# Design review: a nanobody against Binding partner of ACD11 1

Target, Binding partner of ACD11 1 from flowering plants (possibly a single domain): MSVTTVKVSNVSLSAPEQHVEGYFSFSGEIEYVEMRSGDESSKIAYVTFKDSQGADNALLLSDAKIDGQSVVIAAATDYQLPPAASDPQESAGGSRSALQKVFSKRLQRKQEILA

Starting nanobody: QVQLVESGGGLVQAGGSLTLSCVASGRTDSLNIMGWFRQAPGKEREFVAAILLSAPITNYADSVKGRFTISRDDAKNTVYLQMNSLKPEETAVYYCAAMESELWRPSEDSFDYWGQGTQVTVSS

Folding the sequences together gives this model.
């Protein structure tokens, strides 16, 4: 059974979806990110990769931190993509959205990331 | 800050192999990703390969998967690009690059530090 989704626990309440996506994009091409409530002080992210290699890579990340907060990464063997998210057109839109939102200001991006 | 120095470029026949090296010096403990870009004459600089410095994870452009291998030697602050089965269209200046951000995009705008480049020429 090939796992393509990881569950990311203890995500900062202030961390936007885009920072989760950016953090995991090195591991593999992302098909979908779903944010859910965690406990009162954190969120959960389900990150679905286009193939199991992305999930396998993500599981190799140790001491992972997003926005300075340590997160826990685990295989999500029982996760099901929402029906709309499995649409290839929405996956393409997600990639375009990440380009548009987080990194559209080329000159400012390095300053925002470095700060 | 951080200095990157490439070496290993040269002339090689099509189908041949070449290994590039990049030595990082300075404040290297702030780096999260190192990688390689290349720029052919008249073209934009394009992503080739990158390696995460905190885990054994690599990322490759589709055009080089299976032929190129990126690796690192942490003791020497050195990253290597092994290039096999080289094609004439891979003639370019190859640049080592490094970034401090953990937010990945395979775009030159995401990389903070750059080497001077090393020429790779693949003869047909």
């Amino acid at each position: 059974m090939s796992v393509t989704t990881v569950k990311v626990s203890n995500v900062s309440l202030s961390a936007p979806e885009q920072h989760v996506e950016g953090y995991f994009s090195f591991s593999g091409e992302i098909e979908y990110v779903e944010m859910r409530s965690g406990d009162e002080s954190s969120k959960i992210a389900y990150v679905t990769f286009k193939d199991s290699q992305g999930a396998d890579n993500a599981l190799l990340l140790s001491d992972a931190k997003i926005d300075g907060q340590s997160v826990v990464i685990a295989a999500a063997t029982d996760y099901q993509l929402p029906p709309a998210a499995s649409d290839p057109q929405e996956s393409a839109g997600g990639s375009r959205s990440a380009l548009q939102k987080v990194f559209s200001k080329r000159l400012q991006r390095k300053q925002e990331i470095l700060a | 800050q951080v200095q990157l120095v490439e070496s290993g470029g040269g002339l090689v026949q099509a189908g041949g192999s070449l290994t590039l090296s990049c030595v990082a010096s300075g404040r290297t403990d702030s780096l999260n990703i190192m990688g390689w870009f290349r720029q052919a004459p008249g073209k934009e600089r394009e992503f080739v390969a990158a390696i995460l410095l905190s885990a054994p994870i690599t990322n490759y452009a589709d055009s080089v998967k299976g032929r190129f291998t990126i690796s690192r030697d942490d003791a020497k602050n050195t990253v290597y690009l092994q290039m096999n089965s080289l094609k004439p269209e891979e003639t370019a200046v190859y640049y080592c690059a490094a970034m401090e951000s953990e937010l990945w995009r395979p775009s030159e705008d995401s990389f903070d530090y750059w080497g001077q480049g090393t020429q790779v020429t693949v003869s047909s």

The site is largely helical. In the starting complex, target F26 is surrounded by binder I33 in CDR1, A50, L52, I57 and N59 in CDR2, and W104 in CDR3. CDR2 also reaches target N57, L60 and L61, while CDR3 covers target H19, G22, Y23 and S25.

Every structure and binding outcome here is computed, not measured. Residues are numbered sequentially along each chain, not by an antibody convention. Each design is built on and compared with the reference, the best design so far.

## Binder positions 105 and 57

With R105→K in CDR3, predicted binding stays about the same. Neither side chain keeps a steady contact with the target, and the positive charge is preserved. The starting nanobody remains the reference.

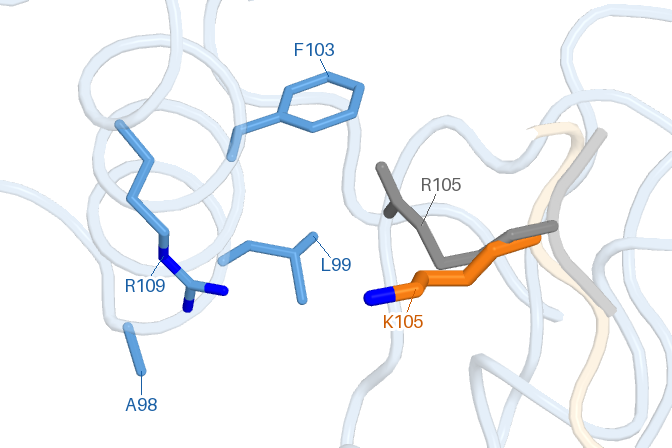
R105→K with target A98, L99, F103 and R109; close-ups show the old side chain in gray, the new one in orange and target residues in blue. Here and below, any dashes link polar atoms that lie close in one sampled model; the discussion ignores those that don't recur across predictions.

I57→V in CDR2 seems to help predicted binding, and this design becomes the reference. Valine, one carbon smaller, keeps target F26 and N57 but gives up L60 and L61, while binder S54 gains a backbone hydrogen bond to target S62. The smaller side chain may let the loop settle differently.

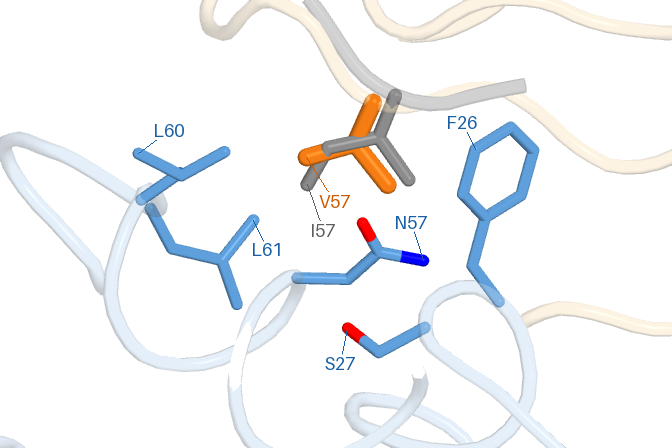
I57→V with target F26, S27, N57, L60 and L61.

## CDR1 and CDR2 around target F26

As far as modelled binding goes, I33→W with P56→F is strongly detrimental. In the reference, binder I33 lies against target F26 and binder P56 grazes target L60; the variant cannot be placed reliably. Two large rings may crowd the interface, though neither is tested alone.

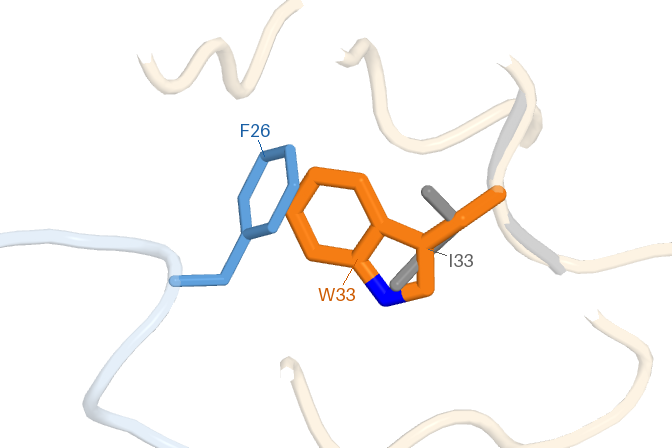
I33→W with target F26, the variant laid onto the reference pose.

For I51→Q with S54→I, both in CDR2, the computed verdict is a large loss. Position 51 only brushes target F26 either way, while position 54 trades its backbone hydrogen bond to target S62 for a faint contact. That loss could matter, as could a polar residue at the usually inward-facing position 51.

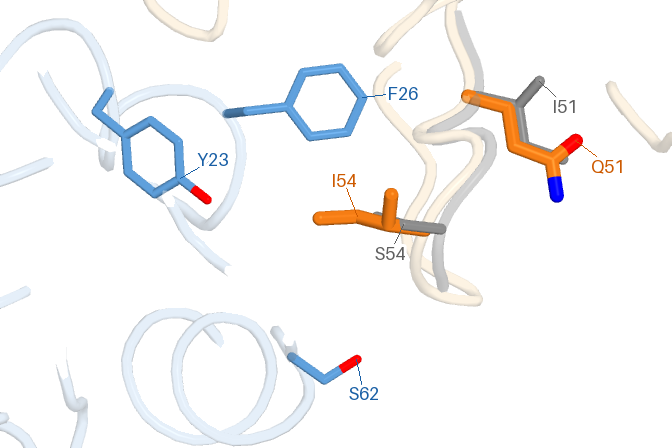
S54→I and I51→Q with target Y23, F26 and S62, the old binder laid onto the new pose.

Carrying I33→V, the binder is expected to engage the target less readily, and the mutation is set aside. Both side chains touch target F26, so the contacts do not explain the drop. The shorter valine may fit less snugly among these neighbours.

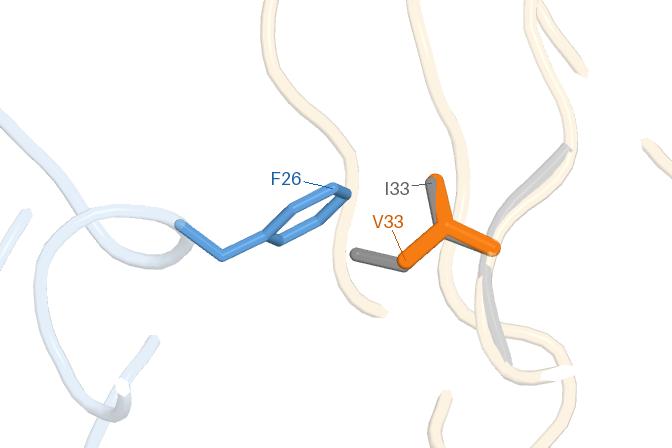
I33→V with target F26, the old binder laid onto the new pose.

## The helical face from target H19 to F26

When L103→N is applied in CDR3, predicted binding weakens sharply. The leucine rests on target H19, G22 and Y23, whereas the asparagine variant has no dependable docked position. A short polar amide is probably a poor cover for two rings and the flat surface at a glycine.

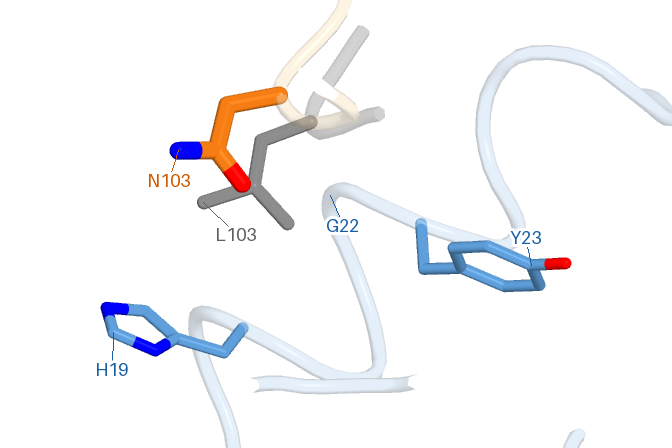
L103→N with target H19, G22 and Y23, the variant laid onto the reference pose.

I33→T with N59→L seems to hurt modelled binding badly. Both original residues touch target F26, and binder N59 also hydrogen-bonds to its backbone. The variant's placement is uncertain. Leucine has no side-chain group for such a bond, and threonine brings a hydroxyl toward the ring, so either could be responsible.

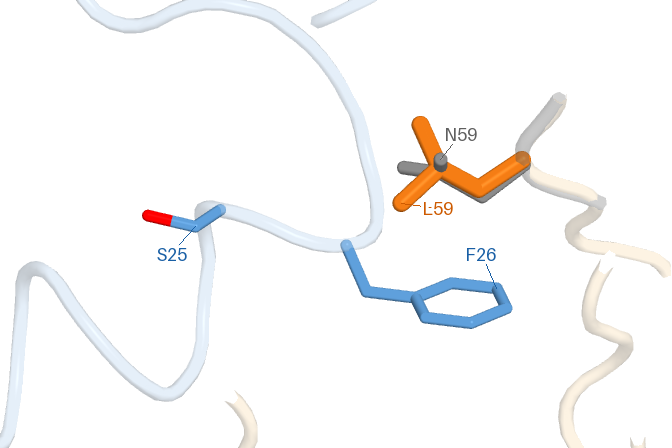
N59→L with target S25 and F26, the variant laid onto the reference pose.

For predicted binding, T58→E with W104→K is highly detrimental. Binder T58 only skims target F26 and N57, but W104 lies over target S25 and F26 and shares a backbone-to-backbone hydrogen bond with G22. No trustworthy complex emerges with the two new charges. Losing the broad indole is a plausible cause, though it is not isolated.

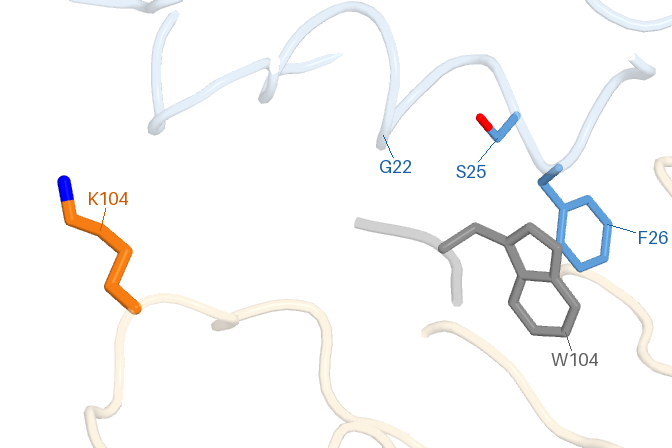
W104→K with target G22, S25 and F26, the variant laid onto the reference pose.

The computed verdict on V57→P with E102→R is a steep decline. Binder V57 contacts target F26 and N57, and binder E102 leans on target Y23; where their replacements sit is unresolved. Proline may distort the CDR2 backbone, while arginine lengthens a CDR3 side chain and reverses its charge.

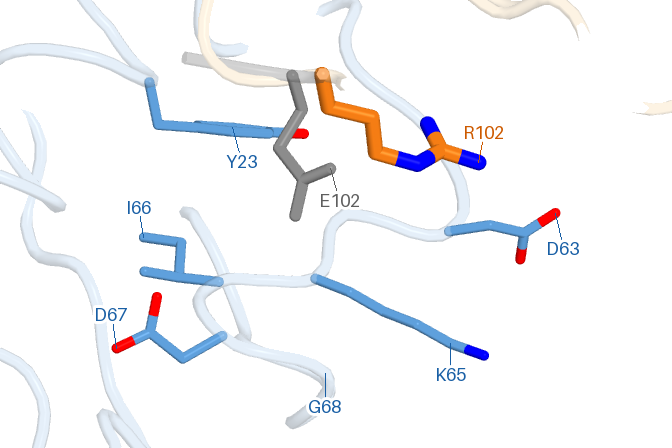
E102→R with target Y23, D63 and K65 to G68, the variant laid onto the reference pose.

With V57→Q and L103→Q, the nanobody is expected to bind far less readily. Amides replace the nonpolar groups that meet target F26 and N57 on one side and H19, G22 and Y23 on the other, and no clear binding mode remains. Burying polar groups without partners may be too costly.

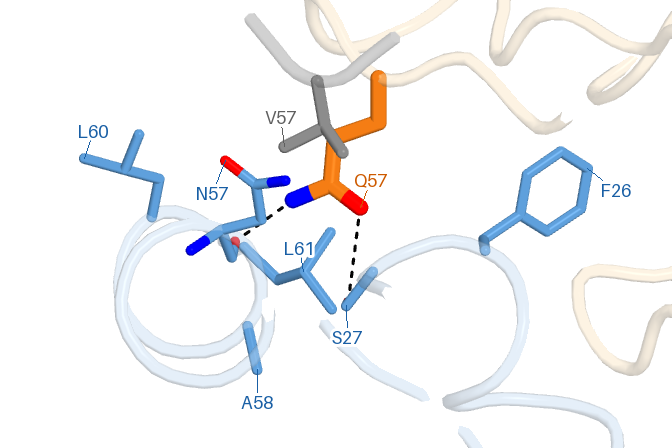
V57→Q with target F26, N57, L60 and L61.

When L103→H is applied, the predicted hold on the target weakens greatly. Histidine keeps target H19 but loses G22 and Y23, and a new backbone hydrogen bond from binder W104 to target S25 does not compensate. As with asparagine, polarity seems ill suited to this patch.

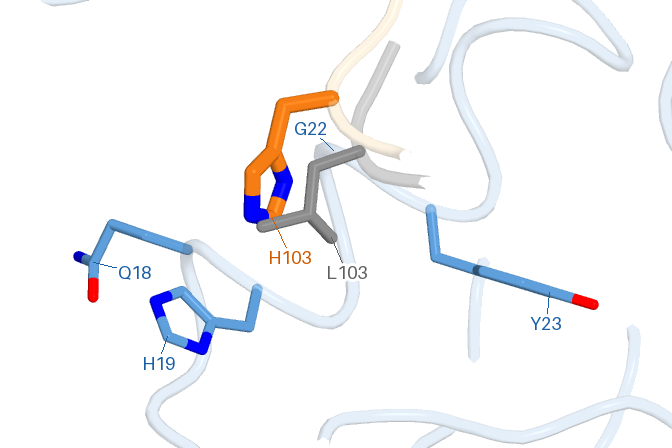
L103→H with target Q18, H19, G22 and Y23.

V57→L with W104→N appears very harmful to computed binding. The variant has no reliable orientation on the target. Asparagine is probably too small to cover target S25 and F26 as tryptophan does, and leucine may fit less well than valine against target F26 and N57. The effects cannot be separated.

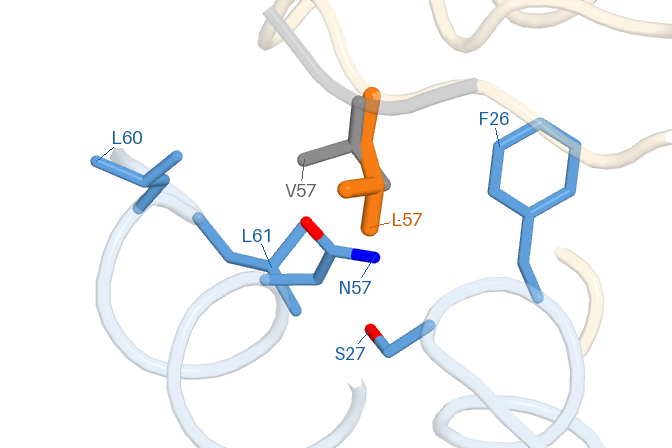
V57→L with target F26, N57, L60 and L61, the variant laid onto the reference pose.

As far as predicted affinity goes, E102→L with L103→Q is severely detrimental. Both original residues touch target Y23, with the leucine also covering H19 and G22, and the new complex is too uncertain to read. The result matches the other polar replacements at binder position 103, so it says little about position 102.

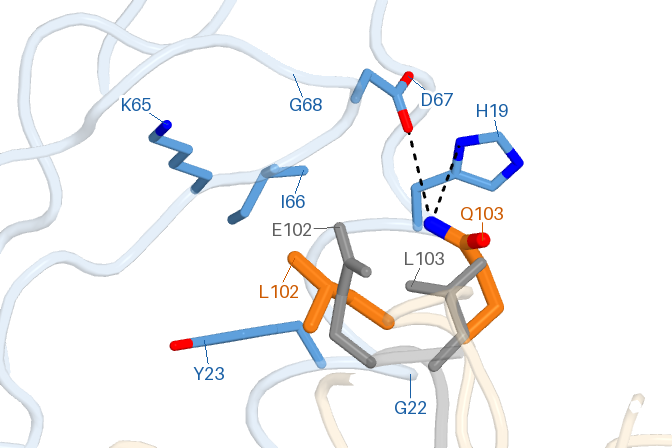
L103→Q and E102→L with target H19, G22, Y23 and K65 to G68.

For L103→F with R105→K, the computed verdict is beneficial, and both mutations enter the reference. Phenylalanine retains target H19, G22 and Y23, binder K105 makes no lasting contact, and binder V57 picks up target L60. Because R105→K alone is neutral in the starting nanobody, phenylalanine is the likelier contributor. Its nonpolar ring may cover the patch more fully than leucine, without the polarity of histidine.

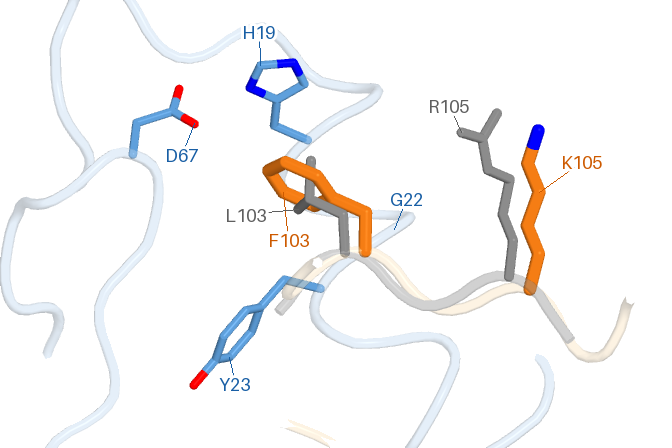
L103→F and R105→K with target H19, G22, Y23 and D67.

## The pocket for target F26 and its periphery

Given I33→V and L52→M, the nanobody is predicted to bind more readily, and both are carried forward. Each position still meets target F26, and the flexible methionine extends to target L61, although binder V57 loses target L60. Since I33→V alone is unfavorable in an earlier reference, methionine may outweigh its cost or use the room it leaves. L52→M is not tested alone.

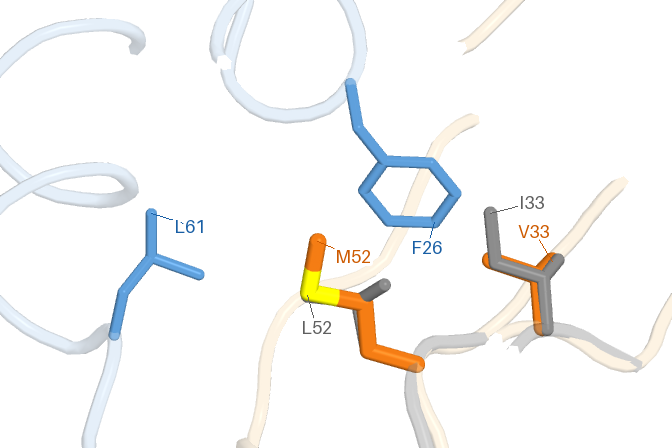
L52→M and I33→V with target F26 and L61.

When I51→T in CDR2 and S110→G in CDR3 are applied, modelled binding strengthens, and both join the reference. Position 51 still makes only glancing contact with target F26, and position 110 has no persistent partner before or after. The contacts do not account for this gain.

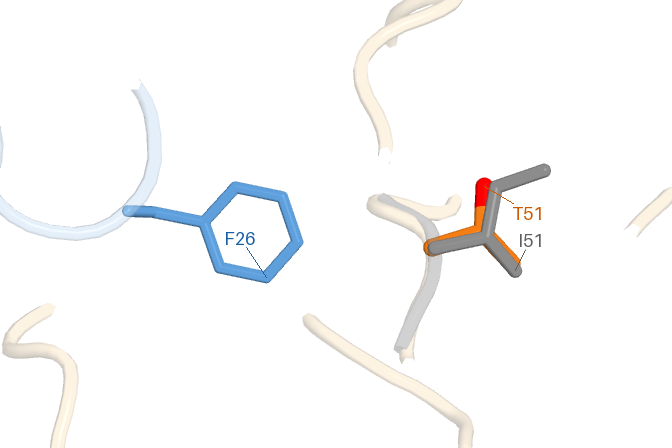
I51→T with target F26.

## The whole interface

The best design carries I33→V, I51→T, L52→M, I57→V, L103→F, R105→K and S110→G. Its predicted binding is far better than that of the starting nanobody, and its interface is modelled with confidence.

Final sequence: QVQLVESGGGLVQAGGSLTLSCVASGRTDSLNVMGWFRQAPGKEREFVAATMLSAPVTNYADSVKGRFTISRDDAKNTVYLQMNSLKPEETAVYYCAAMESEFWKPSEDGFDYWGQGTQVTVSS

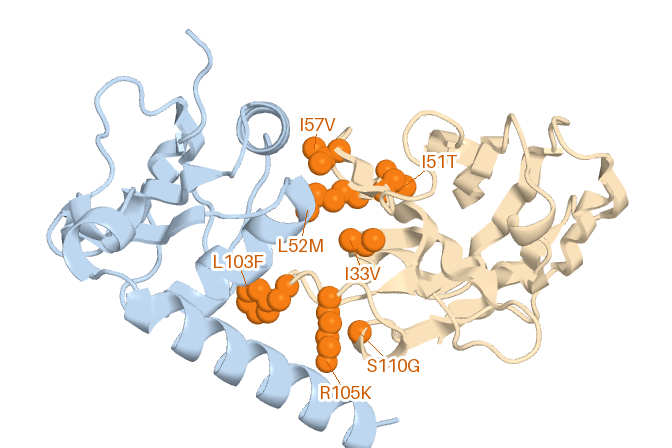
The final complex, with the target in pale blue, the binder in pale orange and side chains that differ from the start as orange spheres.

The predictions favor a mostly nonpolar enclosure for target F26, formed by binder V33, A50, M52, V57 and W104. Binder N59 adds a hydrogen bond to the backbone of that phenylalanine, and the W104 backbone bonds to target G22. Beside this pocket, binder M52, A55 and V57 meet target L61, and binder P56 meets target L60. Valine is preferred to isoleucine at binder position 57, but at 33 it appears in an improved design only alongside M52.

Over target H19, G22 and Y23, the predictions favor a sizeable hydrophobic side chain at binder position 103: leucine or, apparently better, phenylalanine. Binder E102 touches target Y23 and hydrogen-bonds to the backbone of target D67, despite lying near that residue's like charge.

The clearest thing to avoid is a polar residue at binder position 103. The predictions also disfavor large aromatics at 33 and 56, Q51 with I54, and every design that replaces N59, E102 or W104 or puts proline, glutamine or leucine at 57. Those warnings come from paired mutations, so they are less certain for any one position.